A binder for this site has to solve a mixed chemical problem: leucines, valines and an isoleucine on the target's helices offer surface to bury, but glutamates and an arginine lie among them and need either water or a polar partner. The target is a phosphopantetheine-binding protein from Streptomyces sp. 5-6(2022), possibly just one domain of it, and the binder is a nanobody. Every structure here is predicted, and every binding outcome is inferred from those models rather than measured.

Target sequence: MGEVETLLAEVWARVLGVERVGRRDNFFELGGHSLLAVTLVEQIRILGVETDVRTLFEAPTVADFAVAMGAGSGAVVVPPNLIAEDSAVITPDMV

Starting nanobody: QVQLQESGGGLVAAGGSLRLSCAASGNLTHFVKSGWYRQAPGKERELVASINFLGRTNYADSVKGRFTISRDNAKNTVYLAMASLKPEDTAVYYCAATFLPPPPPGTKPIELESYWGQGTQVTVSS

Structure prediction before any mutation:
């Protein structure tokens, strides 16, 4: 378990009141509920990371949450009708 | 307790390069973030570059494209690679780092602990 996941697992364990959290443990399956999810997000924000409760619901394991934290800056939310029209110019030669 | 030791400062000609190191030692816990600050004579201390536990970096506009912050997590050492140095970069450079300590007895919100190095002089001559 990497340094990022180790730190996140520590925060999760503190919020859930358990001794340890594994990288693939699901927050909600370990007894996490909506109020604890809010608490967890607030604790993660103290670490200086922008996040929200939606991210936790969509990525409820330590491993998945770590990826969501790292991948959020590079996420592309460009609909196909926008990029597809411009993408035809990117490869002028037919392959 | 955590100690931060900067190294790598010195005198360098304009256009030159230096690499600063900030080694953390002592009762290390979970790394949260670190940064390099600088203070030139007669000026306030300013953030130069920062890096957090996710590897996300931020830079002052005046150093973007010339300076690179990085961290070796196995060595608990943060680096500042400085290239294309200018006389305006002359300052004392300070390392700062923030860690999550072990929980205190009882339930409390997390409280971070921050530490500063003693500084290293960088002088860029024209």

Numbering runs sequentially along each chain, not by an antibody scheme. Replacements are always in the binder, and target residues are marked as such. Each variant is built on and compared with the incumbent, the best design so far.

The first variant combines F53S and P109Y. In CDR2, F53 lies against target V4, L7, L47 and V49, while P109 in CDR3 grazes target Q43. The pair is predicted to be very harmful. No reliable binding arrangement emerges, plausibly because serine cannot cover the hydrophobic patch, though the tyrosine may contribute.

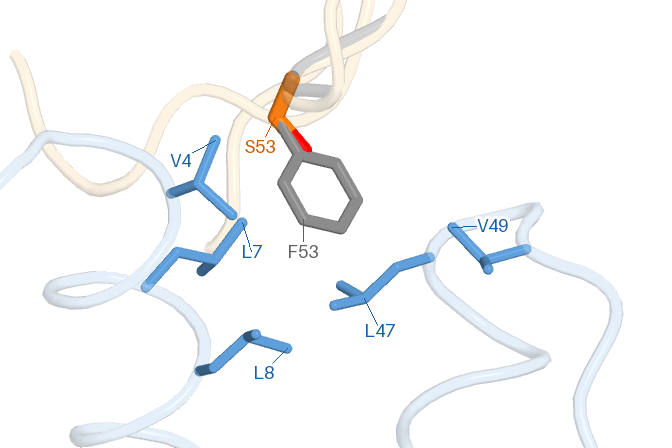
F53S, overlaid on the earlier pose, near target V4, L7, L47 and V49, with the old side chain gray, the new orange and the target blue. In every panel, a dashed line is a polar contact in that particular model; the text counts only contacts that most of the models share.

P103R, K108P and I110L all fall in CDR3. P103 rests on target R14, K108 has no stable partner, and I110 contacts target Q43, I46 and L47. Together they are predicted to be helpful, and this variant becomes the incumbent. With the binder repositioned, R103 forms a salt bridge to target E10 and hydrogen bonds to the backbone of target V18 and E19, which may outweigh its closeness to the like-charged target R14. L110 meets target V11, R14 and Q43, while P108 makes no steady contact.

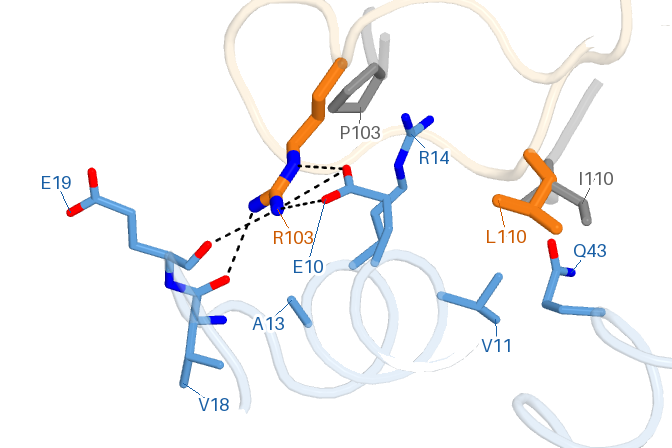
I110L and P103R, with the old binder overlaid on the new pose, near target E10, V11, R14, V18, E19 and Q43.

P104G replaces a proline that skims target R14, and L110I reverts the leucine hydrogen-bonded through the backbone to target Q43. The prediction is that this is harmless, and the incumbent stays. I110 loses that bond but still covers target V11, R14 and Q43, suggesting that either isomer fits.

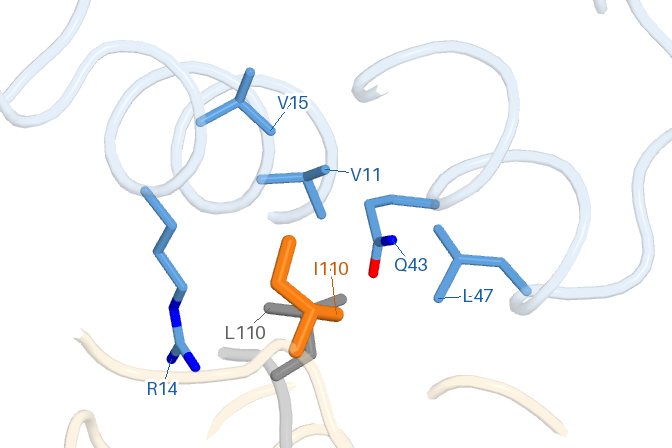
L110I beside target V11, R14 and Q43.

L54T, L100A and R103H alter a leucine on target V4 and V49, another on target L7 and R14, and the arginine paired with target E10. This set is predicted to be severely harmful. T54 and A100 make only glancing contacts, and H103 trades the salt bridge for a backbone hydrogen bond to target E10. Lost burial and lost charge could both matter.

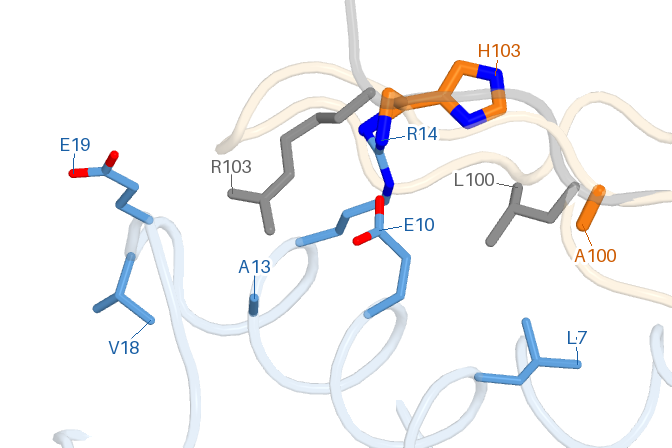
R103H and L100A near target L7, E10 and R14.

R56S removes hydrogen bonds to the backbone of target M69 and A75, and R103P removes the arginine that reaches target E10, V18 and E19. The combination is predicted to be harmful. S56 settles against target S73 and P103 only brushes target E10 and R14, so the loss of polar links on both loops is a possible cause.

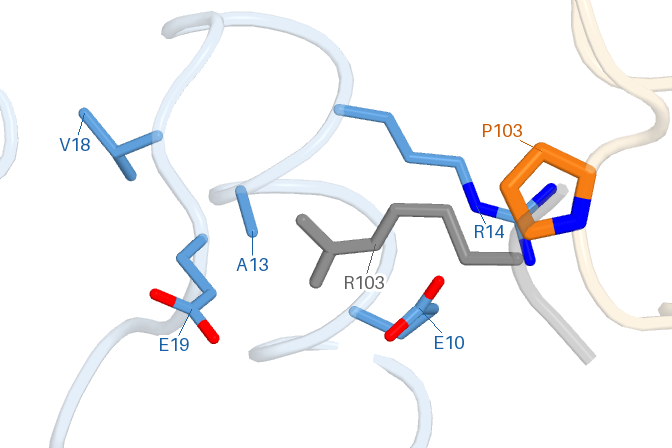
R103P near target E10, R14, V18 and E19.

Next come L100T, P102I and Y115D. L100 covers target L7 and R14, whereas P102 and Y115 lightly touch target R14 and V95, respectively. These too are predicted to be harmful. T100 hardly reaches target L7, the other two disengage, and R103 loses its backbone partners, which suggests that CDR3 sits less well as a whole.

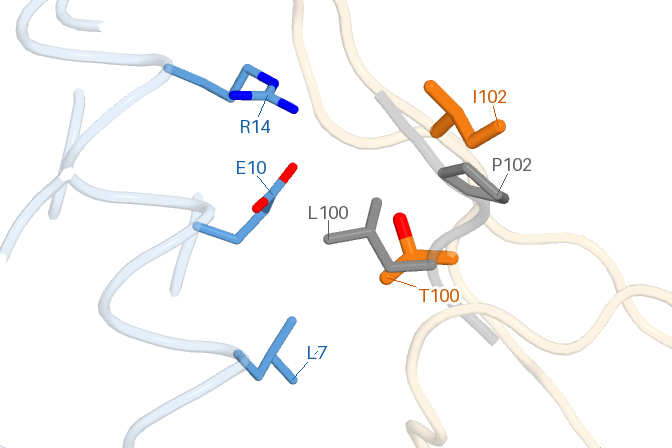
L100T and P102I near target L7, E10 and R14.

F53Y, R103A and S114V change the ring on the hydrophobic patch, the partner of target E10, and a serine hydrogen-bonded to the backbone of target V95. The predicted effect is strongly harmful. Y53 keeps the ring's contacts and adds target M69, but A103 has no salt bridge and V114 no steady partner. Burying a hydroxyl may be costly, though the lost charge is just as plausible a cause.

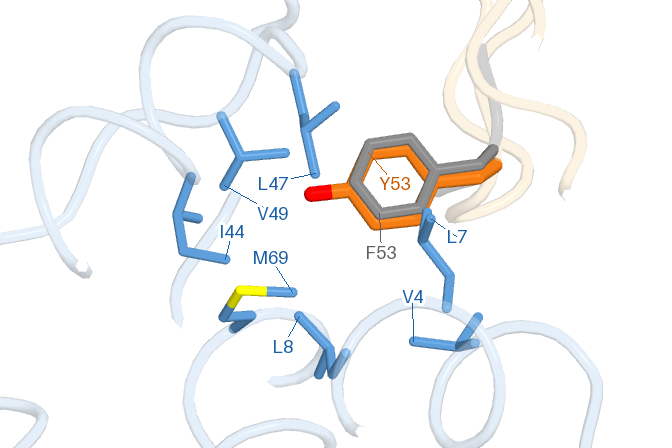
F53Y among target V4, L7, L47, V49 and M69.

K33E reverses the charge of a CDR1 lysine lying on target V95, while F53M replaces the ring on target V4, L7, L47 and V49. The two are predicted to be very harmful. M53 holds only target L7 and L47, and E33 skims target V76 to V78. A flexible chain probably fills the patch less well than a flat ring, although the charge reversal is not tested separately.

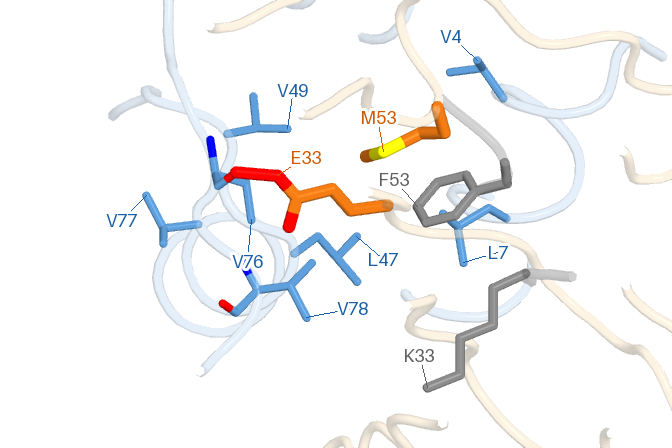
F53M and K33E near target V4, L7, L47, V49 and V76 to V78.

In V32I, L54V and R56S, the outgoing residues touch target L47, target V4 and V49, and target M69 and A75, respectively. The variant is predicted to be harmful. I32 gains target L7, but V54 loses target V4 and S56 forms no hydrogen bonds. Valine may simply be too short at 54.

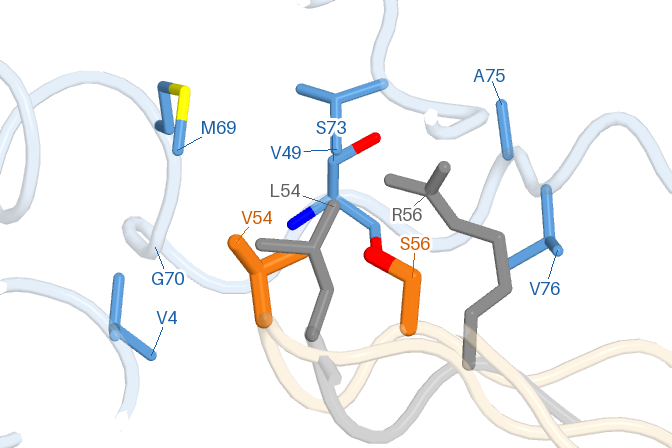
L54V and R56S near target V4, V49, M69, A75 and V76.

A97F, T98V and Y115V all affect contacts with target V95, the end of the chain, where T98 makes a hydrogen bond and the others touch lightly. All together are predicted to be harmless, and the incumbent stands. None of the new residues holds the target, so this tail seems to contribute little.

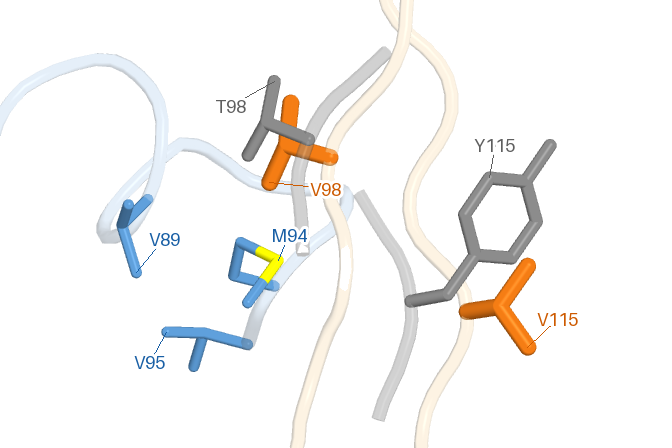
T98V and Y115V near target V89, M94 and V95.

G55S changes a glycine with no stable partner, and R103K replaces the arginine linked to target E10, V18 and E19. The change is predicted to be harmless, without displacing the incumbent. Yet S55 makes no steady contact and K103 merely grazes target R14. The contacts do not explain this tolerance; perhaps positive charge here matters more than particular bonds.

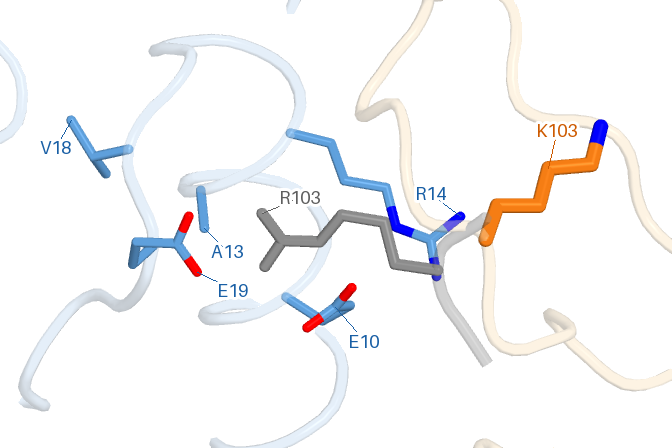
R103K near target E10, R14, V18 and E19.

F31W, N52T and L54V follow. F31 skims target E3 and L7, N52 skims target G48, and L54 lies on target V4 and V49. Their predicted effect is severely harmful. W31 and T52 remain marginal, V54 again loses target V4, and R56 lets go of target M69. CDR2 may be poorly seated, but the contacts hardly account for so large a drop.

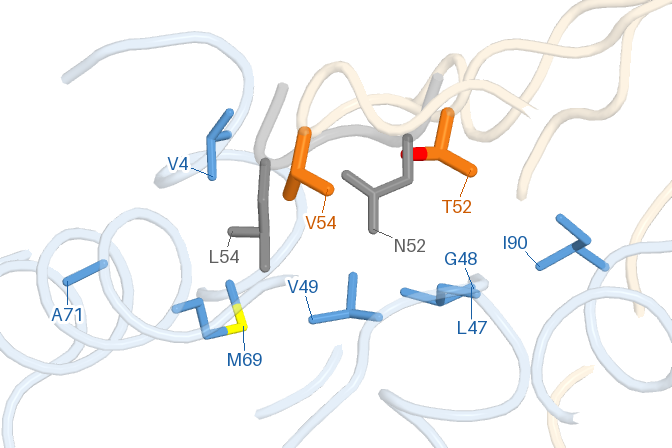
L54V and N52T near target V4, L47, G48, V49 and M69.

H30M replaces a CDR1 histidine lying across target T6, L7 and E10, and A97Y an alanine just within reach of target V95. This pairing is predicted to be harmless, leaving the incumbent in place. Y97 has no steady partner, and M30 covers the same stretch of helix, so position 30 apparently needs no imidazole.

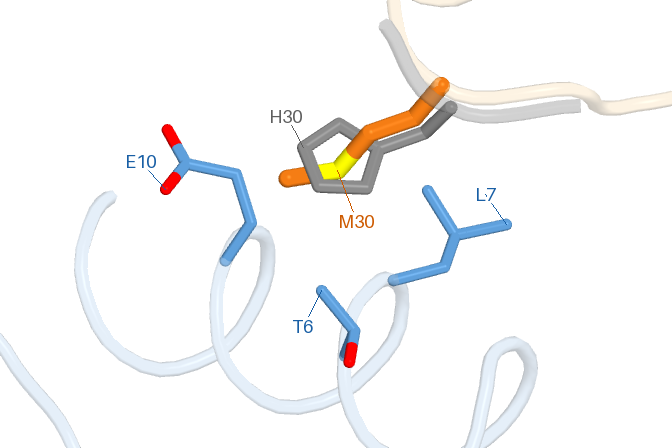
H30M against target T6, L7 and E10.

N52L, F53I and A96L replace a light touch on target G48, the ring on the hydrophobic patch, and a contact with target V95. The result is predicted to be very harmful. L52 gains target V76 and L96 disengages, while I53 meets target E3, V4 and L7 but not L47 or V49. Hydrophobicity without the ring's reach seems insufficient.

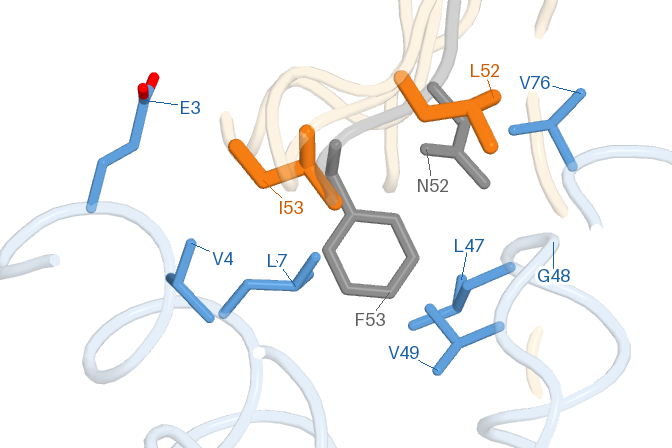
F53I and N52L near target E3, V4, L7, L47, G48, V49 and V76.

With H30W, L54E and S114R, the old contacts at stake are target T6, L7 and E10, target V4 and V49, and target V95. The trio is predicted to be harmful. W30 keeps the histidine's partners, but E54 leaves both valines for target M69, and R114 only skims target E85. A carboxylate is probably a poor match for the valines.

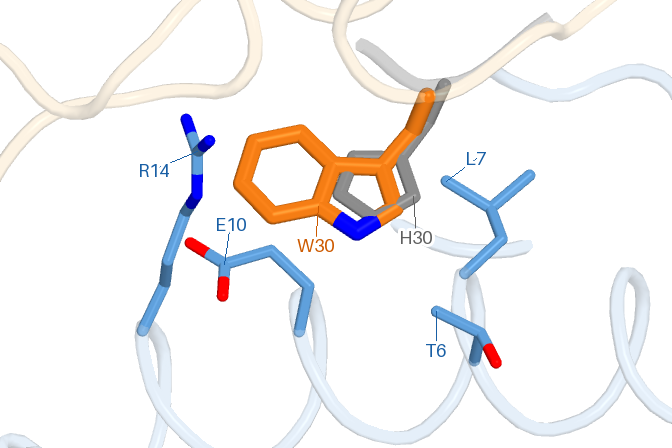
H30W against target T6, L7 and E10.

F53D, G55D and L100F replace the CDR2 ring, the unengaged glycine nearby, and the leucine on target L7 and R14. They are predicted to be severely harmful. The model finds no dependable placement for the binder, likely because charge now faces a hydrophobic patch, so the fit of F100 cannot be judged.

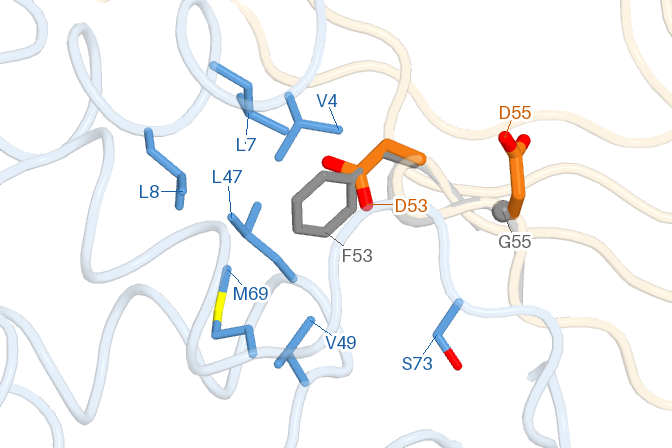
F53D and G55D, overlaid on the earlier pose, near target V4, L7, L47, V49 and M69.

R56S, which removes the bonds to target M69 and A75, is now paired with T107Y, at a threonine brushing target R14 and G17. Here the replacements are predicted to be harmless, and the incumbent remains. S56 has no steady contact and Y107 only grazes target E19. R56 thus looks dispensable, which points to the companion replacements, notably R103P and L54V, in the earlier losses with R56S.

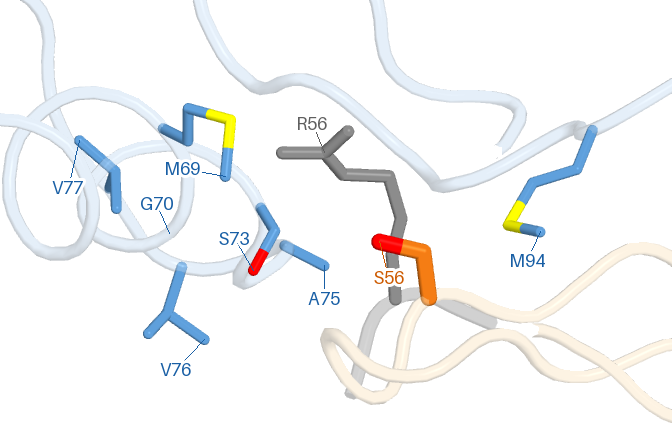
R56S near target M69, S73, A75 and V76.

P101T changes a proline with a backbone hydrogen bond to target R14, and T107A trims the threonine near target R14 and G17. This variant is predicted to be harmful. Neither new residue holds the target, and L100 also loses target R14, suggesting that the loop has moved off that arginine.

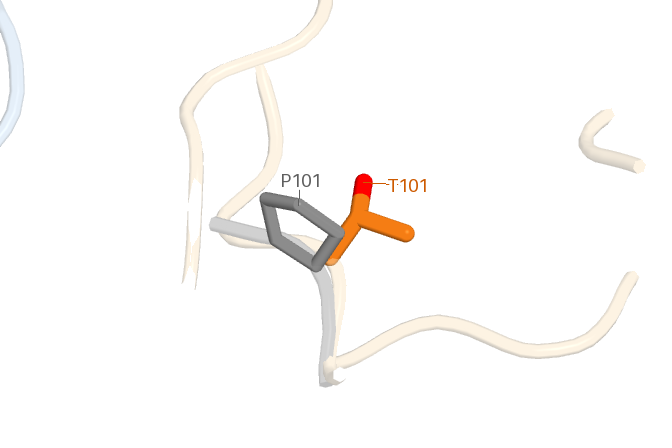
P101T, with the old binder overlaid on the new pose and no target residue close enough to draw.

P101A and L110V replace that same proline and the leucine on target V11, R14 and Q43. They are predicted to be helpful, giving a new incumbent. A101 preserves the backbone bond to target R14, V110 contacts target V11, Q43 and I46, and L100 gains target E10. Smaller side chains may let the loop settle more snugly, though neither replacement can be credited alone.

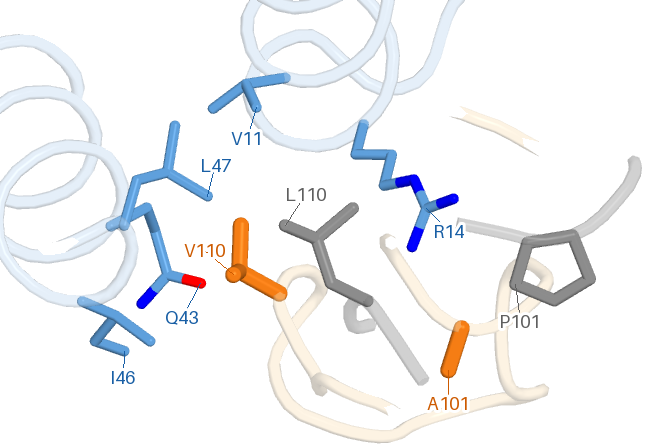
L110V and P101A near target V11, R14, Q43 and I46.

That incumbent is the best design overall, carrying P101A, P103R, K108P and I110V relative to the start. It is predicted to bind far better than the starting nanobody, with a confidently modelled interface.

Final nanobody: QVQLQESGGGLVAAGGSLRLSCAASGNLTHFVKSGWYRQAPGKERELVASINFLGRTNYADSVKGRFTISRDNAKNTVYLAMASLKPEDTAVYYCAATFLAPRPPGTPPVELESYWGQGTQVTVSS

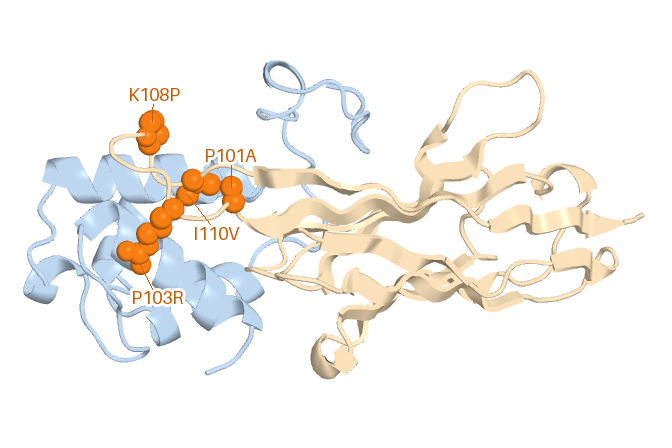
The final complex, with the target pale blue, the binder pale orange and side chains that differ from the start as orange spheres.

The predictions favor a hydrophobic core with polar contacts around it, although every variant changes several residues, so individual roles remain inferences. Target V4, L7, L47 and V49 appear to want phenylalanine at binder position 53, flanked by leucine at 54, with another leucine at 100 over target L7 and R14. Every variant altering one of these three is predicted to be harmful, so shorter, polar or charged side chains there are best avoided, and even tyrosine at 53 has no support.

In CDR3, the models favor a backbone hydrogen bond from 101 to target R14, which alanine and proline keep and the threonine variant loses. They also favor arginine or lysine at 103, near target E10, and a branched aliphatic residue at 110 against target V11 and Q43, with valine in the best design. Position 30 accepts methionine as well as histidine, while R56 and the contacts of 97, 98 and 115 with the target's tail appear expendable.